Designing a nanobody against a rhodanese domain-containing protein

The target is a rhodanese domain-containing protein from an Acidobacteriota bacterium, and the sequence used here may be just one domain of it. The site is a mostly helical surface with adjoining loops, where aromatic and aliphatic side chains lie among charged ones.

Target sequence: MPEIRQLSASEAAALIESDPTIERVDVRTEQEREIAAIAGFRLLDRKYHDQLRLLDRDTPIVFQCHHGIRSQHAAEYFRQQGFTTLYNLHGGIDAWSLVVDPSVPRY

Starting nanobody: EVQLQESGGGLVQAGGSLRLSCAASGRGVSLYDFGWFRQAPGKEREFVAEIDYDGGSTYYADSVKGRFTISRDNAKNTVYLQMNSLKPEDTAVYYCAAKLFIFKEWEYWGQGTQVTVSS

Backbone model:
């Protein structure tokens, strides 16, 4: 099975800058997203899930949640759906706030 | 897609026990939450029990707490409902349901299995 690659917040920021077409998936709740969000990440609702399932299996996808646990499980789900280029933001939006963009609130 | 097949329903006397099974198939079913619902004639479908994908979080309707136990066997992709101390008001068609852990809405449903509890 393809490896799910762990990205530090700095590595994720660099990857997103180098490839702005990468799918950026927020695996949190609507309530959490109201508190804080990384620009360019889209909440994984039913509609977005269905759209992602239609993409080429080699489409690169970065998953993000609060601390990196839920997003790891989401990446495992998409791996089981046949996706081969999967990244997890290690430490989640919390690490992003500390390292990349301090204007993003912590909670 | 996820497909669900219930089994184990039947006729049982009040105070008895019954174990329902739900066989699940599909890609990624280990990351699905599963639930049991029931519908008596002329009534709306009601929640009975839920087990989350994370291997241990369970939830029960107040009317079944202490009597029913939901469990799952991920090696067999099978969900169980152990029903003890059955009452006539437990009589219903029982449905297995599934949703991906990230969603709140139940998406996939089985055909249902009849449970009849005689007094």
């Amino acid at each position: 099975m393809p490896e799910i690659r762990q990205l530090s917040a700095s590595e994720a920021a660099a990857l997103i800058e180098s490839d702005p077409t990468i799918e950026r998936v927020d695996v949190r709740t609507e309530q959490e997203r109201e508190i804080a969000a990384i620009a360019g990440f889209r909440l994984l609702d039913r509609k977005y899930h269905d759209q992602l399932r239609l993409l080429d299996r080699d489409t690169p996808i970065v998953f993000q949640c609060h601390h990196g646990i839920r997003s790891q499980h989401a990446a495992e789900y998409f791996r089981q759906q046949g996706f081969t280029t999967l990244y997890n933001l290690h430490g989640g939006i919390d690490a992003w706030s500390l390292v990349v963009d301090p204007s993003v609130p912590r909670y | 897609e996820v497909q669900l097949q219930e089994s184990g329903g039947g006729l049982v006397q009040a105070g008895g026990s019954l174990r329902l099974s739900c066989a699940a198939s599909g890609r990624g079913v280990s990351l699905y939450d599963f639930g049991w619902f029931r519908q008596a004639p002329g009534k709306e479908r009601e929640f009975v029990a839920e087990i989350d994908y994370d291997g241990g979080s369970t939830y029960y309707a107040d009317s079944v707490k202490g009597r029913f136990t939901i469990s799952r066997d991920n090696a067999k992709n099978t969900v169980y409902l152990q029903m003890n101390s059955l009452k006539p008001e437990d009589t219903a068609v029982y449905y297995c349901a599934a949703k991906l852990f990230i969603f709140k809405e139940w998406e996939y449903w089985g055909q249902g299995t009849q449970v009849t509890v005689s007094s």

All structures and binding outcomes described here are computed, and none is measured. Residues are numbered sequentially along each chain, without an antibody numbering scheme. A script chooses the edits, all in the binder, and each variant is built on and compared with the current lead, the best design up to that point.

At the start, the binder's CDR1 lies by target Glu76, Tyr77, Gln80 and Gln81, and its CDR2 meets target His73. CDR3 stretches across target Leu44, Asp45, Arg46, His49, His73, Ala74 and Tyr77.

The first variant is Asp52Ser/Ile102Phe. Asp52, in CDR2, has no lasting contact with the target, while Ile102, in CDR3, rests against target Leu44. Predicted binding is much stronger, and this becomes the current lead. Phe102 keeps target Leu44 and also reaches His49 and Tyr77, whereas Ser52 stays out of contact. Binder Phe101 gains target Val27 and Arg70, and binder Lys104 forms a salt bridge with target Glu30, though CDR1 loses its contacts with target Glu76 and Gln81. A broad ring plausibly bridges these aliphatic and aromatic neighbors better than isoleucine, but this pair of edits cannot assign the credit.

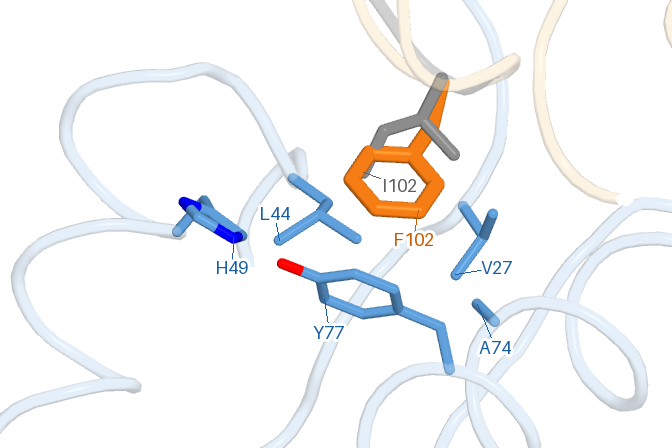
Ile102Phe beside target Leu44, His49 and Tyr77, with the old side chain gray, the new one orange and the target's residues blue. Only one of the repeated predictions is pictured each time, with dashes for its possible hydrogen bonds; the discussion ignores those that don't recur across predictions.

Phe102Thr changes the ring that spans target Leu44, His49 and Tyr77. Predicted binding is much weaker. The variant cannot be placed reliably on the target, so there are no new contacts to read. Threonine is probably too short and polar to cover the same surface.

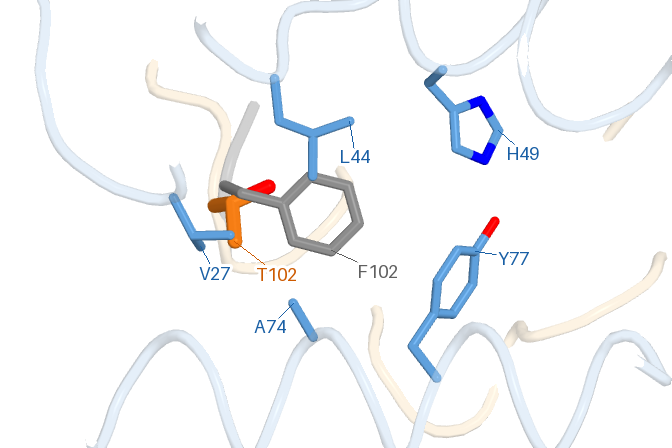
Phe102Thr near target Leu44, His49 and Tyr77.

Leu31Ala shortens a CDR1 side chain that now touches target His73 and Tyr77. Predicted binding is essentially unchanged, and the current lead stays. Ala31 retains only target Tyr77. Binder Lys104 loses its salt bridge, while the backbone of binder Gly28 hydrogen-bonds to target Gln80 and binder Leu100 reaches target His49. Either leucine contributes little here or these small changes cancel out.

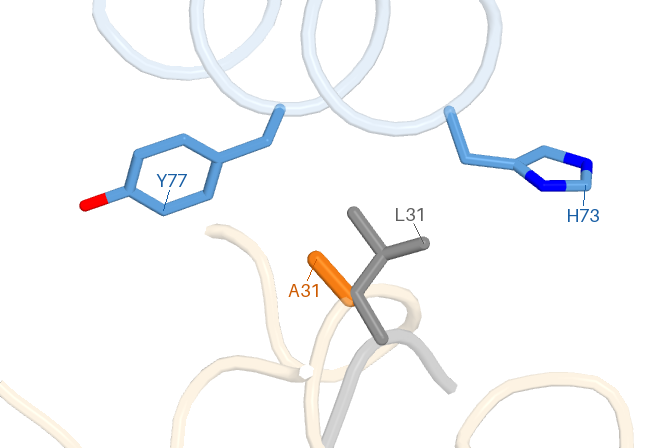
Leu31Ala near target His73 and Tyr77.

In Arg27Thr/Phe103Trp, the CDR1 arginine only grazes target Gln80, and the CDR3 phenylalanine lies against target Asp45, Arg46 and His49. The result is much weaker predicted binding, with no dependable model of the complex. Tryptophan may be too bulky for this spot, but the threonine could also be responsible.

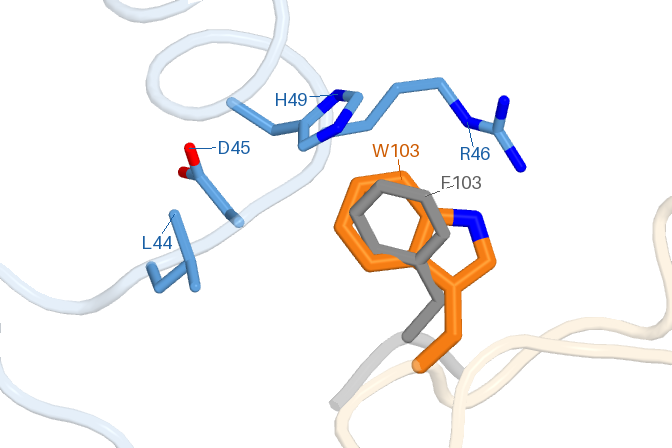
Phe103Trp near target Asp45, Arg46 and His49.

Leu31Tyr/Phe103Leu replaces the leucine beside target His73 and Tyr77 and the phenylalanine beside target Asp45, Arg46 and His49. Predicted binding is stronger, and both edits carry into the new current lead. Tyr31 keeps the leucine's partners, adds target Glu76 and Gln80, and hydrogen-bonds to Glu76. Leu103 holds target Asp45 and Arg46, while target His49 now meets binder Leu100. A ring at 31 may cover the helix better, and a smaller residue at 103 may fit more easily, but their shares cannot be separated.

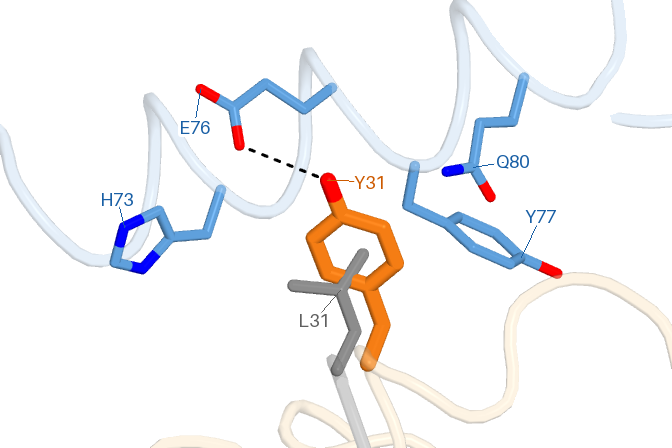
Leu31Tyr with target His73, Glu76, Tyr77 and Gln80.

Tyr31His/Lys104Asn alters the tyrosine lying along target His73, Glu76, Tyr77 and Gln80, and the CDR3 lysine paired with target Glu30. This time predicted binding is weaker. His31 touches target Glu76 and Tyr77 and hydrogen-bonds to Gln80, while Asn104 makes no persistent contact. The smaller, more polar ring or the lost charge pair could each account for the drop.

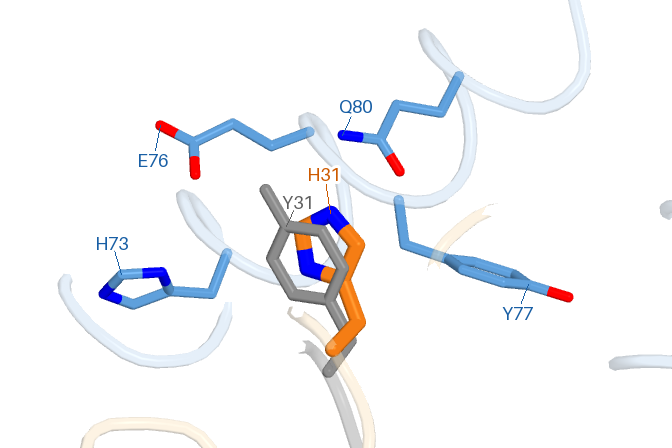
Tyr31His with target His73, Glu76, Tyr77 and Gln80.

Leu103Ala/Glu107Trp edits two CDR3 residues around target Arg46: the leucine touches it and Asp45, and the glutamate forms a salt bridge with it. Predicted binding becomes much weaker. Ala103 falls out of contact, and Trp107 settles against target Asp45, Arg46 and His49, with a backbone hydrogen bond to Arg46. The binder shifts, picking up contacts elsewhere, but its Tyr31 and Tyr53 no longer nestle against target His73. The new contacts apparently cannot make up for the original fit and charge pairing.

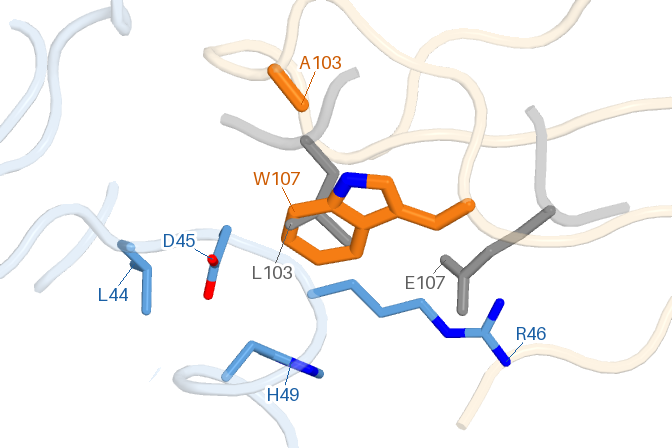
Leu103Ala/Glu107Trp near target Asp45, Arg46 and His49.

Tyr31Ile/Leu103Tyr swaps out the ring that hydrogen-bonds to target Glu76 and the leucine next to target Asp45 and Arg46. Here predicted binding is much weaker. Ile31 reaches only target His73 and Tyr77. Tyr103 touches target Arg46 and hydrogen-bonds to His49, but binder Leu100 loses target His49 and binder Phe102 loses target Tyr77. The larger residue at 103 may unseat its neighbors, on top of reduced coverage at 31.

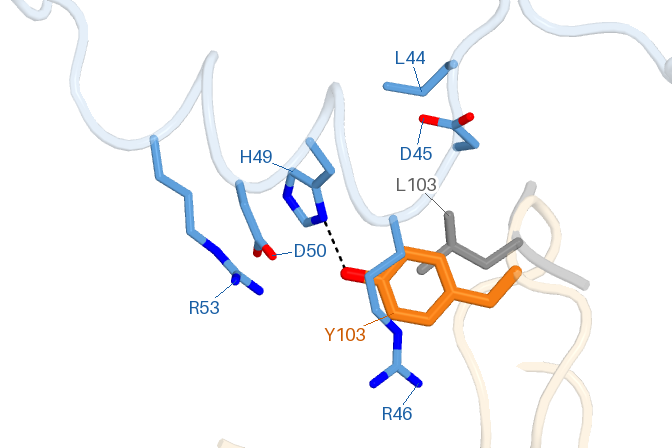
Leu103Tyr near target Asp45, Arg46 and His49.

Leu100Phe/Leu103Ser changes two CDR3 leucines, the first against target His49 and Tyr77, the second against target Asp45 and Arg46. Much weaker predicted binding follows, and the model finds no trustworthy placement. Crowding at 100 and loss of nonpolar surface at 103 are both possible causes.

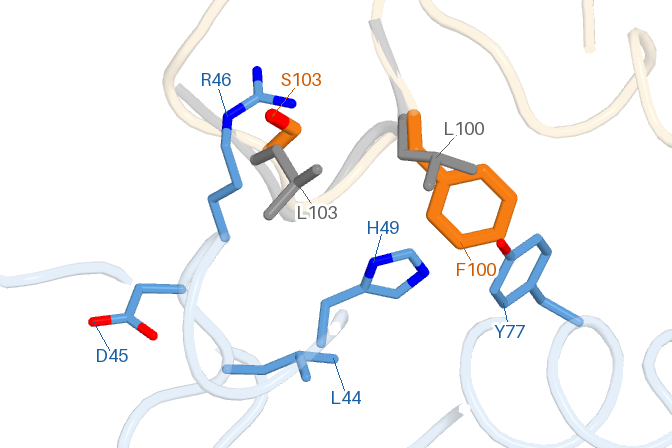
Leu100Phe/Leu103Ser overlaid on the current lead's pose, near target Asp45, Arg46, His49 and Tyr77.

Tyr53Arg concerns the CDR2 tyrosine that both leans on target His73 and hydrogen-bonds to it. Predicted binding is weaker. Arg53 keeps a hydrogen bond but loses the close fit. Binder Tyr31 also loses target His73 and its bond to Glu76, and binder Phe101 loses target Val27. This suggests that the ring offers more than a hydrogen bond, perhaps steadying nearby side chains as well.

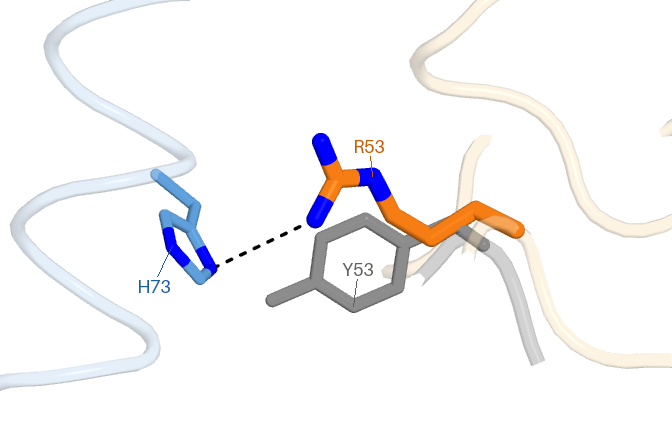
Tyr53Arg beside target His73.

Arg27Leu/Phe102Leu replaces an arginine that just brushes target Gln81 and the ring spanning target Leu44, His49 and Tyr77. The pair gives weaker predicted binding. Leu27 remains marginal. Leu102 touches target Val27, Leu44 and Ala74 but misses His49 and Tyr77, and binder Phe101 loses target Val27 and Arg70. Leucine seems to find the aliphatic part of the patch without reaching its rings, although the edit at 27 may contribute.

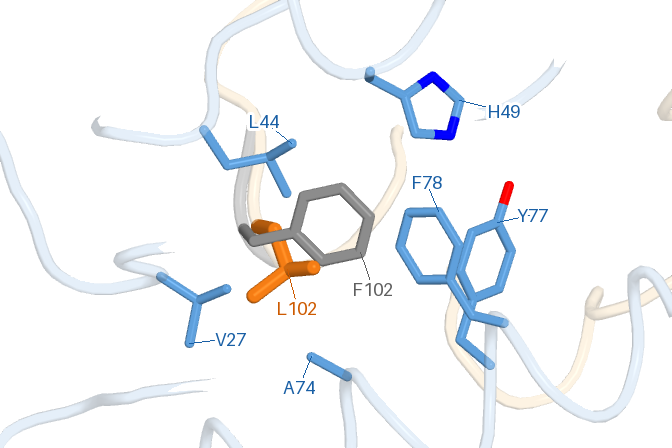
Phe102Leu among target Val27, Leu44, His49, Ala74 and Tyr77.

Phe102Leu/Leu103Phe exchanges the ring at target Leu44, His49 and Tyr77 with the neighboring leucine at target Asp45 and Arg46. Predicted binding comes out weaker. Leu102 touches only target Val27, while Phe103 covers target Leu44, Asp45, Arg46 and His49. Binder Leu100 and Phe101 both lose contacts. The loop's composition is the same, so the position of the ring appears to matter.

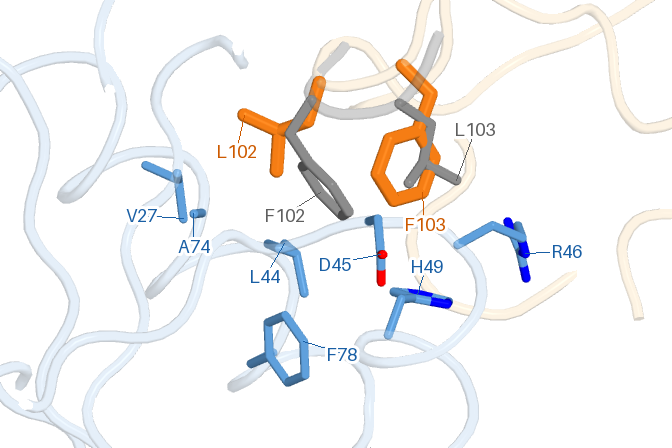
Phe102Leu/Leu103Phe near target Val27, Leu44, Asp45, Arg46 and His49.

Tyr31Met/Phe102Tyr edits the two rings that share target Tyr77, one also meeting His73, Glu76 and Gln80, the other Leu44 and His49. Predicted binding is much weaker. The pose shifts, Met31 has no stable partner, and Tyr102 touches target Leu44, Ala74 and Tyr77 but not His49. Binder Leu100, Phe101 and Leu103 each give up contact too. Flexible methionine may replace a ring poorly, and a hydroxyl at 102 may be awkward in largely nonpolar surroundings.

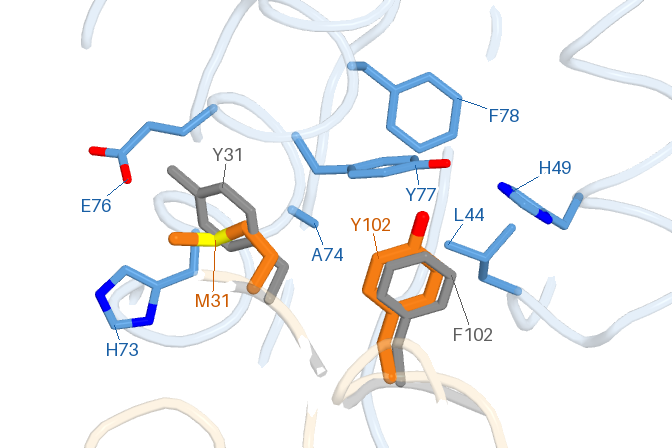
Tyr31Met/Phe102Tyr near target Leu44, His49, His73, Ala74, Glu76 and Tyr77.

Tyr31Phe removes the hydroxyl from the residue that hydrogen-bonds to target Glu76 and touches His73, Tyr77 and Gln80. Predicted binding is stronger, making this the current lead. Phe31 contacts only target Glu76 and Tyr77, so the contacts alone do not explain the gain. One possibility is that the ring supplies the benefit, while the hydrogen bond fails to repay the cost of stripping water from its polar partners.

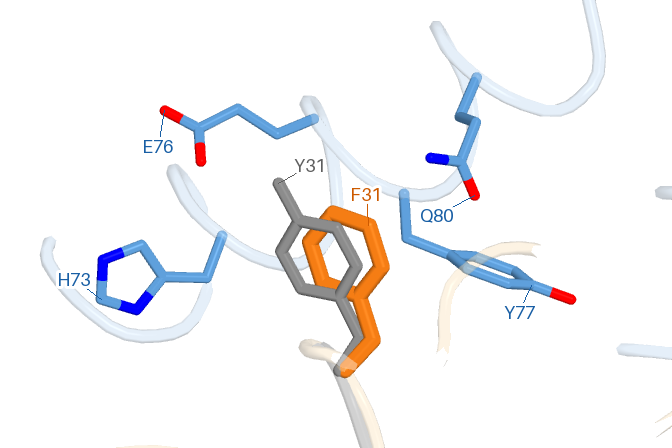
Tyr31Phe with target His73, Glu76, Tyr77 and Gln80.

Phe101Tyr/Glu107Asp changes the CDR3 ring against target Arg70, His73 and Ala74, and the glutamate paired with target Arg46. Predicted binding stays about the same, so neither edit is kept. Tyr101 still touches target Arg70 and His73 and hydrogen-bonds to the backbone of Arg70 and Ala74. Asp107 preserves the salt bridge, and binder Glu105 moves against target Arg46. Keeping the ring and the charge is probably why the pair is tolerated.

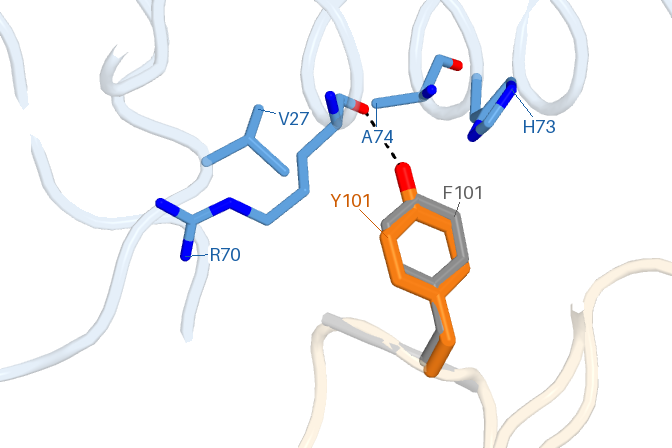
Phe101Tyr near target Arg70, His73 and Ala74.

Phe31Leu/Glu105Phe alters the ring on target Glu76 and Tyr77 and a CDR3 glutamate that only skims target Arg46. The variant has much weaker predicted binding. It adopts a different pose, with Leu31 against target Leu44, Asp45, Arg46 and His49, and Phe105 against target Ile69. Leu31 was compatible with the original pose earlier, so the new hydrophobic ring at 105 may encourage the move, though it is not tested alone.

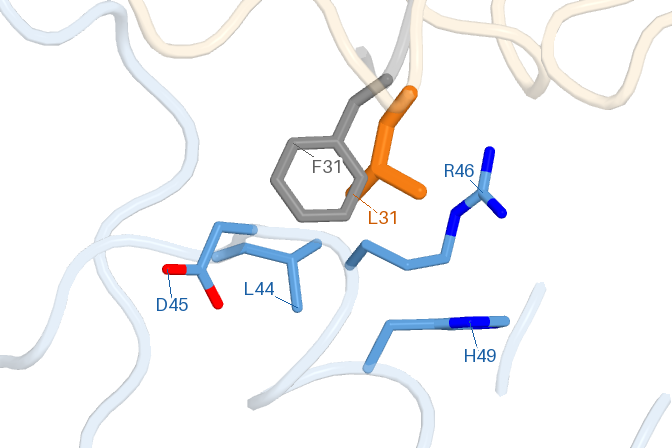
Phe31Leu with target Leu44, Asp45, Arg46 and His49, the two binders superposed in the variant's pose.

Phe102Ile restores the starting residue in place of the ring touching target Leu44, His49 and Tyr77. Predicted binding is much weaker. Ile102 reaches only target Leu44 and Ala74, and binder Phe101 loses target Arg70. With Ser52 still present, this edit isolates the value of Phe102, which likely comes from reaching the target's rings as well as its leucine.

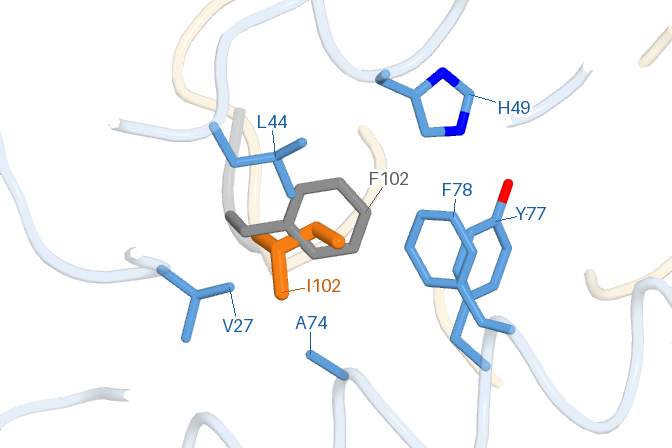
Phe102Ile among target Leu44, His49, Ala74 and Tyr77.

Gly28Thr/Phe31Asn changes a CDR1 glycine at the fringe of target Gln80 and the ring on target Glu76 and Tyr77. Predicted binding turns out much weaker. Thr28 touches and hydrogen-bonds to target Gln80, while Asn31 keeps only Tyr77. The added bond may not offset the lost ring, and replacing glycine could also constrain the loop.

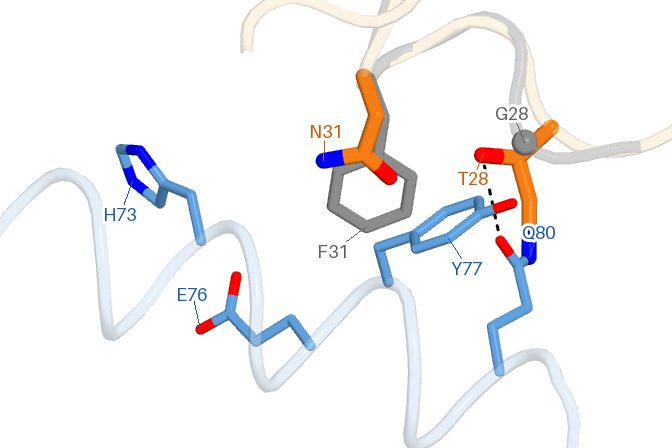
Gly28Thr/Phe31Asn near target Glu76, Tyr77 and Gln80.

The best design overall is the lead produced by Tyr31Phe, which differs from the start by Leu31Phe/Asp52Ser/Ile102Phe/Phe103Leu. Its predicted binding is much stronger than the starting design's, and its interface is modelled with confidence.

Final nanobody: EVQLQESGGGLVQAGGSLRLSCAASGRGVSFYDFGWFRQAPGKEREFVAEISYDGGSTYYADSVKGRFTISRDNAKNTVYLQMNSLKPEDTAVYYCAAKLFFLKEWEYWGQGTQVTVSS

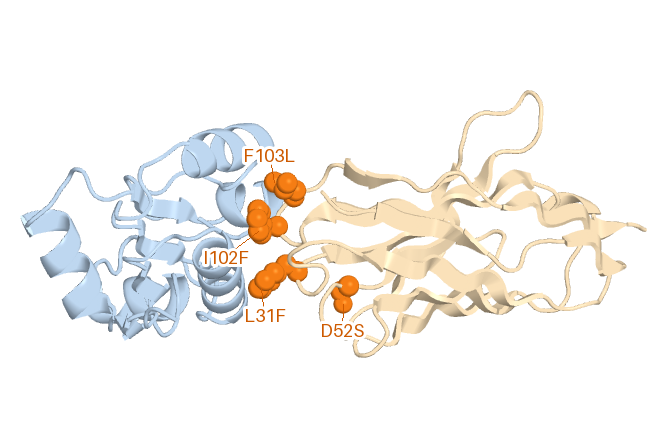
The final complex, with the target pale blue, the binder pale orange and the side chains that differ from the start as orange spheres.

For this target, the predictions favor a binder that surrounds target Tyr77 and His73 with aromatic and nonpolar side chains. The clearest preference is phenylalanine at binder position 102, spanning target Leu44, His49 and Tyr77. Phenylalanine also does best at binder position 31, against target Glu76 and Tyr77, and tyrosine beats arginine at 53, beside target His73. Binder Leu100 and a ring at 101 complete this core. Leucine at 103 suits the surface by target Asp45 and Arg46, though it is never tested alone. At the edges, the best design pairs binder Lys104 with target Glu30 and an acid at binder position 107 with target Arg46.

The predictions argue against smaller or aliphatic residues at 102. More tentatively, since these come from paired edits, they disfavor very small or bulky residues at 103 and large aromatics in place of the acids at 105 and 107. Extra hydrogen bonds are no reason in themselves to keep an edit, since well-placed rings track predicted binding more closely.